The surface this binder covers is made mostly of target loops, joined by strand residues and a short stretch of helix. It mixes acidic side chains, exposed aromatics and small glycine and alanine patches where the backbone is within reach. The target is a YopX protein domain-containing protein from Flavobacteriales, and the sequence shown may be one domain of it. The structures and the binding outcomes here are all computed; no experiment stands behind them.

Target sequence: MKNTYKRMPEQIRIDYEDLTETKKVNIYTGGLYMDYKGEPFTGFAVGTDYASGKREVTWEQQYVKGEGIGWSIDYYNNGMIKNESLDIGATNVYFVEYDEEGNSLGDNFFAEDLLEELCEIIGEDPKNAKPLELN

Starting binder, the first template: MVEELEEALRNTKMAQQNFHYLVKKGGVDIEIAEEVLLAYSQAIWKLRKAIKIERYKEAFRELFG

Modelled complex:
């Protein structure tokens, strides 16, 4: 169950603390460029804590060539997904929220016209921009 | 309180998005836009760290008291 990522689980996951901010912003996307070991990062950075006594993933952010592009996921303390978004930097394209039992509380597109381009960039199927069946 | 910090994080992301919309409309000097967008990104990262710290404090309180 640990490290069972639901969105694009084949991509690399690293601890967000291993990222280095570059102090450069892409004006078009509104996002900050991030490096990993001296190179633009592609994959997921994860936030973790040990508040439960074990390493827990509390959030994830997808990157493509240093930019925050793709999935952004927050988790409840119980490990269930709290919400998910598809973003291009500062622009939210899709958003879905869940309760602690995994039931969808609703979803919405905020820039649906950008969905296909975003999915092409990250290698995602646009049909996956919908609530997960978490139980 | 973790919930209040999470609300602050959501509000900061919203503000970042709204500001970026103004930048895309071309009404903001480029150097100012870069500085403000950088500040928003840094604030978001700092808020995530603050949430992590506060969750750790709450766990300690439950454990010891």
């Amino acid at each position: 169950m640990k490290n069972t990522y639901k969105r694009m689980p084949e991509q690399i996951r690293i601890d967000y603390e291993d990222l280095t901010e570059t102090k450069k912003v892409n004006i078009y996307t509104g996002g900050l460029y991030m490096d990993y070991k001296g190179e633009p990062f592609t994959g997921f950075a994860v936030g973790t804590d040990y508040a439960s006594g074990k390493r827990e993933v509390t959030w994830e952010q997808q990157y493509v060539k240093g930019e925050g592009i793709g999935w952004s996921i927050d988790y409840y303390n119980n490990g269930m997904i709290k919400n998910e978004s598809l973003d291009i930097g500062a622009t939210n394209v899709y958003f879905v929220e869940y309760d602690e039992e995994g039931n969808s509380l609703g979803d919405n597109f905020f820039a649906e016209d950008l969905l296909e381009e975003l999915c092409e960039i990250i290698g995602e199927d646009p049909k996956n921009a919908k609530p997960l069946e978490l139980n | 309180m973790v919930e209040e910090l999470e609300e602050a994080l959501r509000n900061t992301k919203m503000a970042q998005q709204n500001f970026h919309y103004l930048v895309k409309k071309g009404g903001v000097d480029i150097e100012i836009a870069e500085e403000v967008l950088l500040a928003y990104s840094q604030a978001i990262w700092k808020l995530r760290k603050a949430i992590k710290i506060e969750r750790y404090k709450e766990a300690f309180r439950e454990l010891f008291g």

Two binder helices make the modelled interface. On helix 1, Gln16 rests against target Ala90, and His20 hydrogen-bonds to the target backbone at Ile27, Tyr28 and Gly30. On helix 2, Leu37 and Leu38 cover target Val25, while Trp45 sits among target Tyr16, Leu19 and Met34. Further along, Arg48 pairs with target Asp74, Lys52 with target Glu17 and Arg55 with target Asp49. Tyr56 lies against target Tyr50 and Ala51.

Each mutant below carries one substitution and is compared with the template of the moment.

### Mutant 1: Val23 to Tyr

Predicted affinity stays about level, and the template keeps Val23. This helix 1 residue only grazes target Ile27 as valine. Tyrosine makes fuller contact with the same residue, but the added aromatic surface brings no predicted gain.

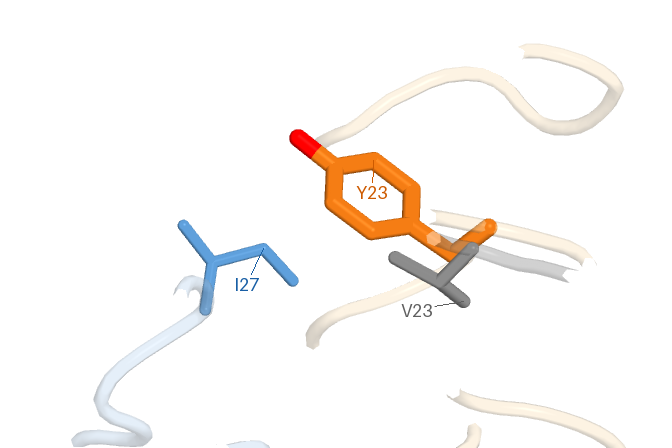
Close-up of Val23 to Tyr beside target Ile27, with the old side chain in gray, the new one in orange and the target in blue. In every panel, a dashed line is a polar contact in that particular model; the description keeps to bonds found in a majority of the models.

### Mutant 2: Gln42 to His

This substitution is predicted to weaken binding, so Gln42 stays. In the middle of helix 2, Gln42 hydrogen-bonds to target Glu21, and His42 is modelled making the same bond. The contacts therefore do not explain the decrease.

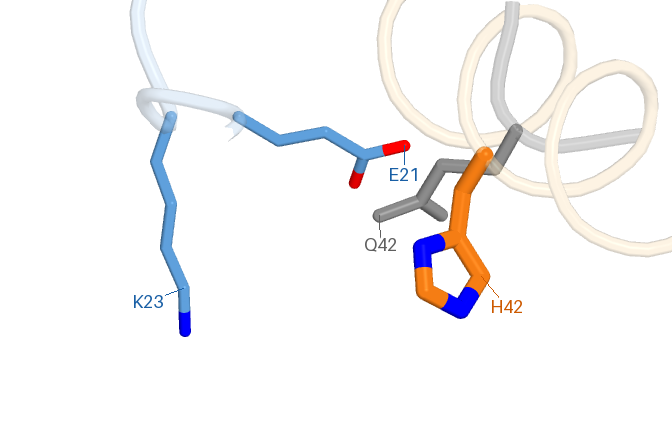
Close-up of Gln42 to His, with target Glu21 and Lys23.

### Mutant 3: Val23 to Leu

Predicted affinity decreases greatly, and the template is unchanged. Val23 has only its light touch on target Ile27 to lose, yet with Leu23 the model no longer settles on a reliable placement of the binder. Greasiness or size alone cannot be the reason, since the larger Tyr23 is tolerated at this position. The cause remains open.

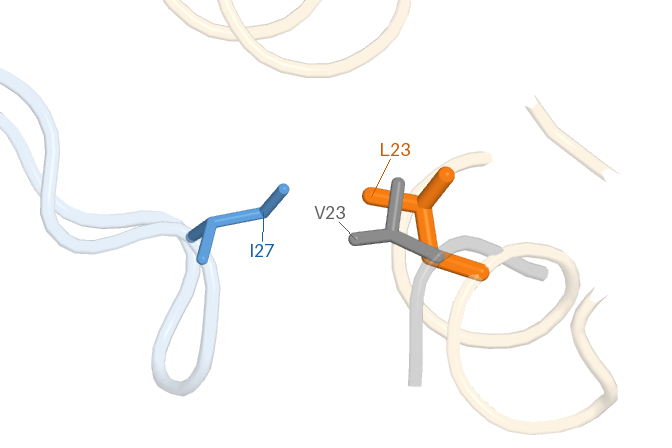
Close-up of Val23 to Leu, with target Ile27.

### Mutant 4: Gln16 to Arg

The substitution is predicted to strengthen binding, and Arg16 enters the template. Gln16, on helix 1, touches only target Ala90. Arg16 keeps that contact and adds a hydrogen bond to the backbone of target Gly89. Nearby, binder Gln17 now meets target Ala90 and Thr91 and hydrogen-bonds to the backbone of Asn92. The longer, charged side chain probably helps by reaching more of this polar backbone.

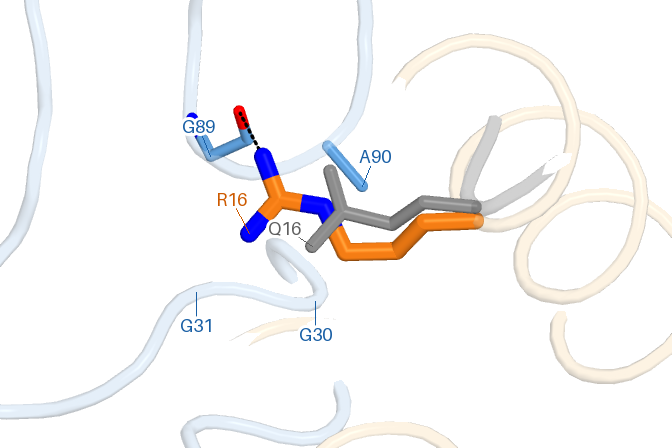
Close-up of Gln16 to Arg, with target Gly89 and Ala90.

### Mutant 5: Tyr56 to Asp

Predicted affinity increases, and Asp56 joins Arg16 in the template. Tyr56, toward the end of helix 2, touches target Asp49, Tyr50 and Ala51 and hydrogen-bonds to the backbone of Tyr50. Asp56 keeps that bond but gives up the contact with Ala51 and brings a second negative charge near target Asp49, which should be unfavorable. Around it, binder Arg55, Ala59 and Phe60 gain contacts with target Tyr50 or Ala51, while the salt bridges from binder Glu6 to target Lys82 and from Lys52 to target Glu17 disappear. With gains and losses so mixed, the contacts do not clearly account for the improvement.

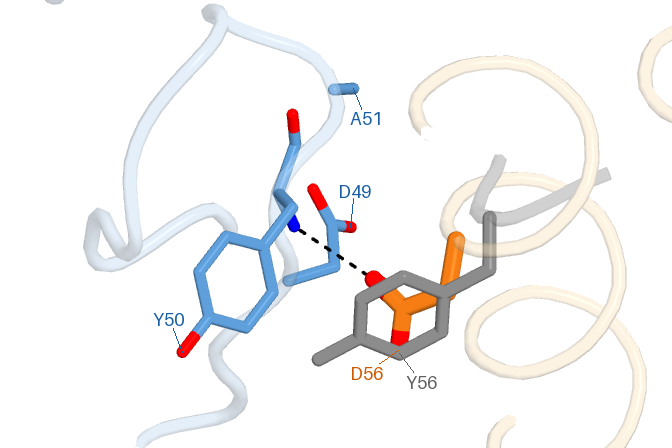
Close-up of Tyr56 to Asp, with target Asp49, Tyr50 and Ala51.

### Mutant 6: Trp45 to Arg

Replacing this tryptophan is predicted to strengthen binding, and the template now carries Arg16, Arg45 and Asp56. Trp45, on helix 2, lies against target Tyr16, Leu19 and Met34. Arg45 gives up Leu19, stays against Met34, hydrogen-bonds to Tyr16 and forms a salt bridge with target Glu21. Binder Gln42 also moves into closer contact with Glu21. The likely benefit is a positive charge facing an acidic residue that tryptophan could not neutralize.

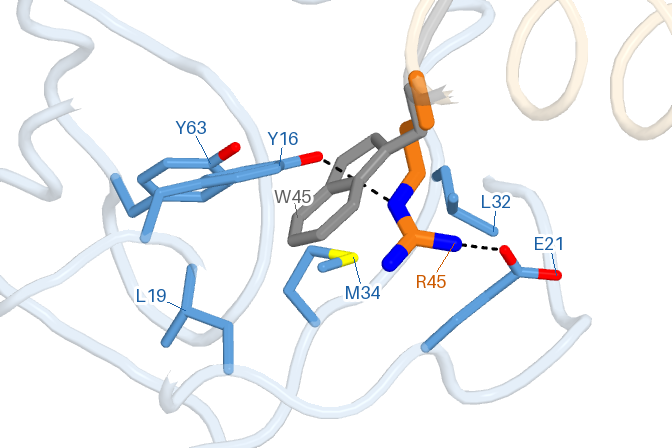
Close-up of Trp45 to Arg, with target Tyr16, Glu21 and Met34.

### Mutant 7: Ser41 to Asn

Predicted affinity is essentially unchanged, so Ser41 remains. Ser41 touches target Leu32 from helix 2. Asn41 keeps that contact, adds Gly31 and hydrogen-bonds to the backbone of Gly30. The extra polar contact seems to be worth little here.

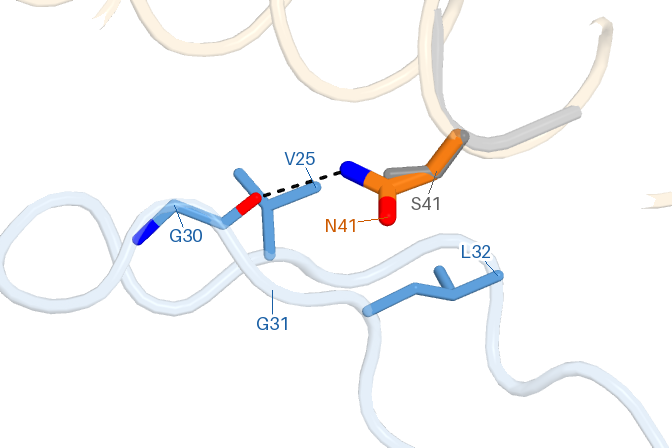
Close-up of Ser41 to Asn, with target Gly30, Gly31 and Leu32.

### Mutant 8: His20 to Leu

There is little predicted change in binding, and the template retains His20. On helix 1, His20 hydrogen-bonds to the backbone of target Ile27, Tyr28 and Gly30 and lies against Thr29, Gly30 and Ala90. Leu20 loses every one of those hydrogen bonds and keeps only Thr29 and Gly30. Its nonpolar surface may offset the loss, so this bonding network looks less essential than its size suggests.

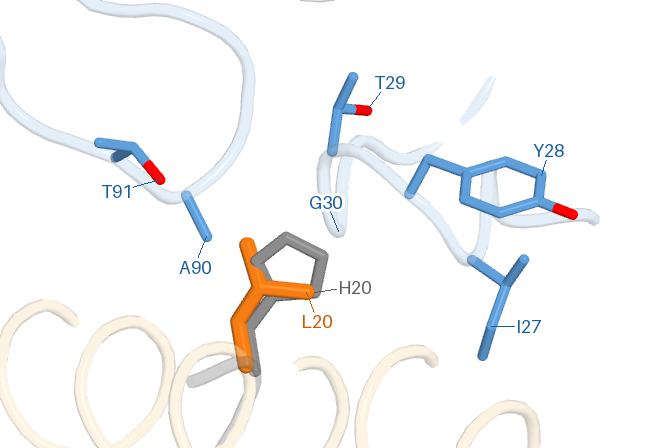
Close-up of His20 to Leu, with target Ile27, Tyr28, Thr29 and Gly30.

### Mutant 9: Phe60 to Tyr

Predicted affinity neither rises nor falls appreciably; Phe60 stays. Near the end of helix 2, Phe60 rests against target Tyr50, whereas Tyr60 has no lasting contact with the target. That the outcome holds anyway suggests this aromatic contact contributes little.

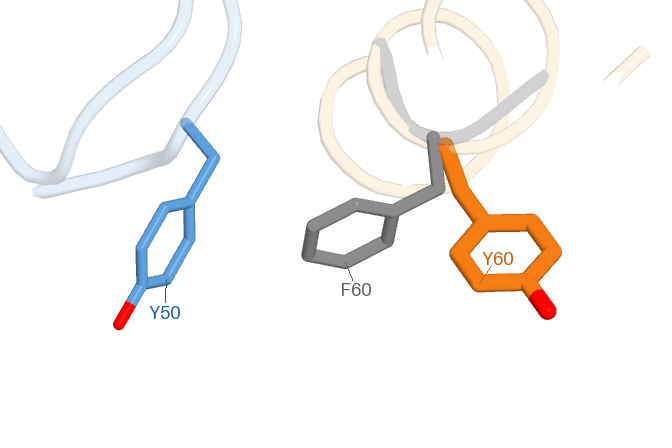
Close-up of Phe60 to Tyr, with target Tyr50.

### Mutant 10: Lys24 to Val

Binding is predicted to remain about as strong, and Lys24 is kept. Lys24 is at the fringe of the helix 1 contact, just brushing target Tyr28 and Thr91; Val24 brushes only Tyr28. Elsewhere, binder Glu34 gains target Ile27 as Val23 loses it. With so little contact at stake, a level result is unsurprising.

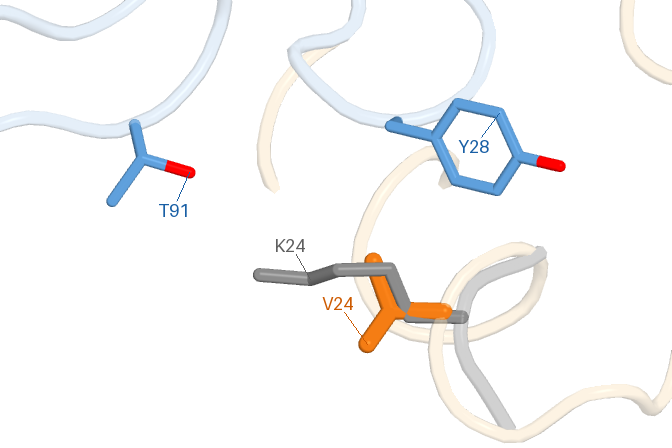
Close-up of Lys24 to Val, with target Tyr28 and Thr91.

### Mutant 11: Val23 to Tyr

Retried in the newer template, this substitution again leaves predicted affinity about level, and Val23 stays. Both side chains sit against target Ile27, and binder Glu34 gains contact with the same residue when Tyr23 is present. As before, the aromatic ring is accommodated without a predicted benefit.

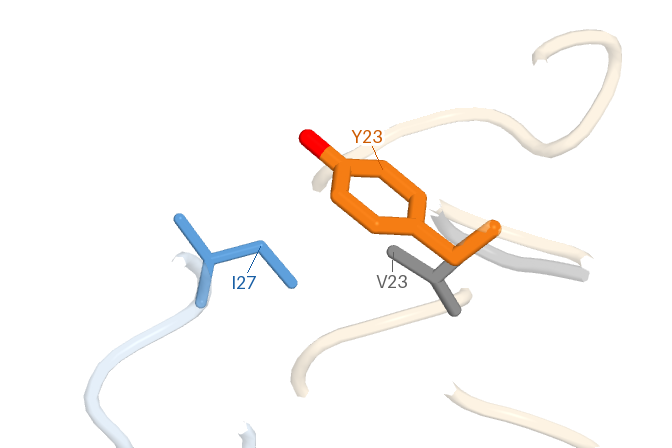
Close-up of Val23 to Tyr in the newer template, with target Ile27.

### Mutant 12: Arg16 to Thr

Predicted affinity decreases, and Arg16 is retained. In the current template Arg16 lies against target Ala90, a contact that Thr16 scarcely makes. Binder Lys24 gains a hydrogen bond to target Thr91 and Arg45 touches Tyr16, but neither makes up the difference. Threonine is probably too short to cover this patch.

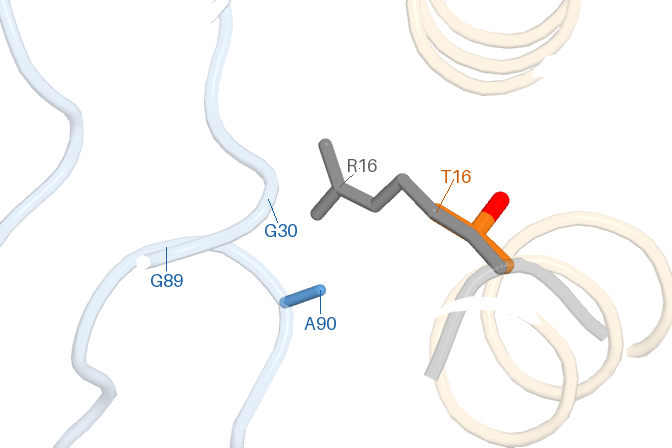
Close-up of Arg16 to Thr, with target Gly89 and Ala90.

### Mutant 13: Lys52 to Arg

The predicted outcome is a near tie, leaving Lys52 in place. Lys52, on helix 2, hydrogen-bonds to the backbone of target Thr48. Arg52 gives that up for a salt bridge with target Glu17. Both residues are positively charged, and the two contacts appear to be worth about the same.

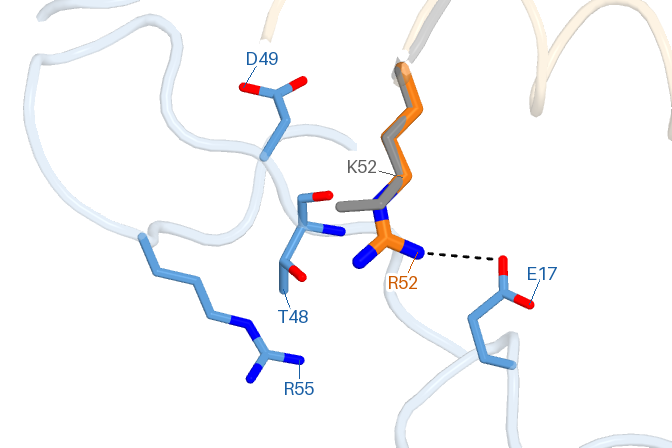
Close-up of Lys52 to Arg, with target Glu17, Thr48 and Asp49.

### Mutant 14: Gln17 to Ile

This substitution is predicted to weaken binding; Gln17 stays. On helix 1, Gln17 touches target Ala90 and Thr91 and hydrogen-bonds to the backbone of Asn92. Ile17 keeps only a faint contact with Ala90. Its nonpolar side chain cannot replace the hydrogen bond, which is a likely part of the loss.

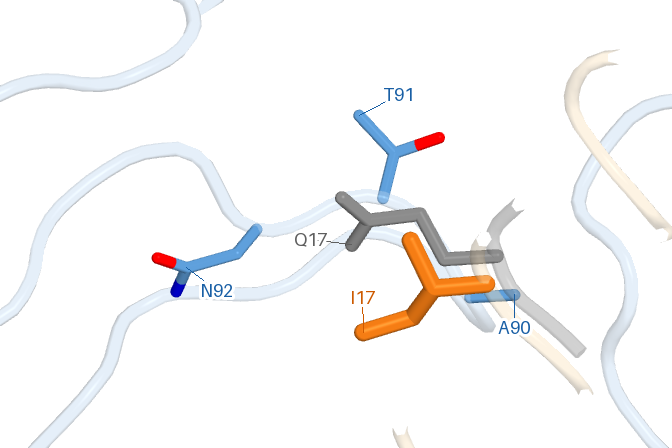
Close-up of Gln17 to Ile, with target Ala90, Thr91 and Asn92.

### Mutant 15: Leu37 to Gln

Predicted affinity decreases, so the template holds on to Leu37. Both Leu37 and Gln37, on helix 2, lie against target Val25 and Gly30. Binder His20 also loses contacts with Ile27 and Gly30, though the His20 to Leu mutant suggests such losses can be tolerated. A more likely reason is that a polar side chain suits the greasy surface of Val25 less well.

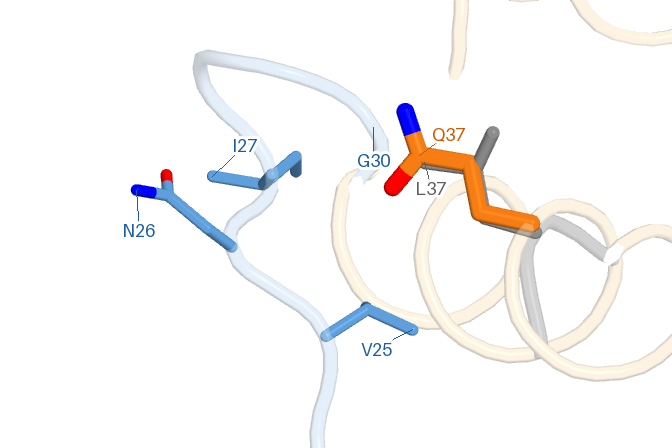
Close-up of Leu37 to Gln, with target Val25 and Gly30.

### Mutant 16: Gln17 to Tyr

Here too the substitution is predicted to weaken binding, and Gln17 remains. Tyr17 keeps target Thr91 but loses Ala90 and the hydrogen bond to the backbone of Asn92. Ile17 loses that bond as well, so the two results together suggest that it matters.

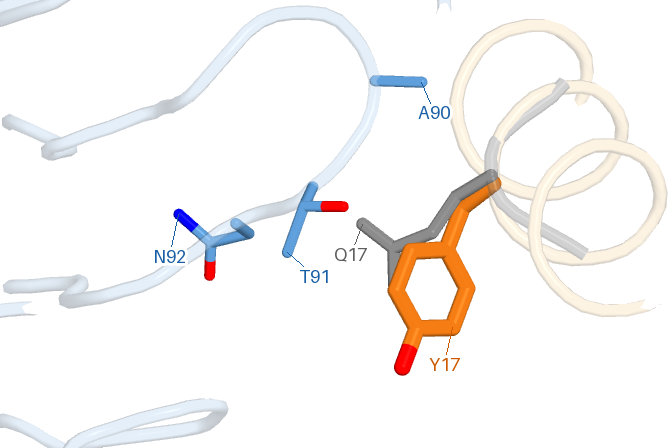
Close-up of Gln17 to Tyr, with target Ala90, Thr91 and Asn92.

### The best design

The last template is the overall best. It differs from the start by Gln16 to Arg, Trp45 to Arg and Tyr56 to Asp, and its predicted affinity is far higher.

Final binder: MVEELEEALRNTKMARQNFHYLVKKGGVDIEIAEEVLLAYSQAIRKLRKAIKIERDKEAFRELFG

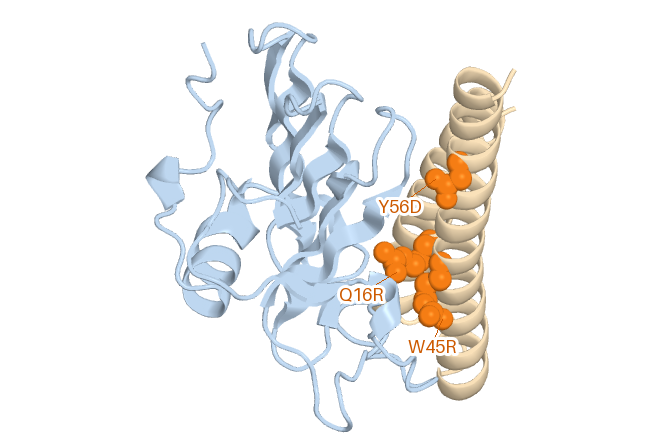
The whole final complex, with the target in pale blue, the binder in pale orange and the side chains that differ from the start as orange spheres.

### What this target wants from a binder

The predictions favor a helix 1 that meets the target's Gly89 to Asn92 stretch with long, polar side chains. Arginine does better than glutamine or threonine at position 16, and glutamine does better than isoleucine or tyrosine at position 17. Position 23 accepts valine or tyrosine, but leucine is best avoided, even though the contacts do not say why.

On helix 2, position 37 favors a nonpolar leucine against target Val25. Position 45 favors arginine, which can answer the charge of target Glu21, and position 42 favors glutamine over histidine. Aspartate is preferred to tyrosine at position 56, but with target Asp49 so close, this is no general case for adding negative charge there. Binder Arg48 and Arg55 pair with target Asp74 and Asp49, which suits their charge, though neither was varied.

Positions 20, 24, 41, 52 and 60 tolerate the substitutions tried, so they offer some freedom. The broader caution is against giving up polar reach near Asn92 or nonpolar cover over Val25, and against judging a substitution by its number of contacts alone.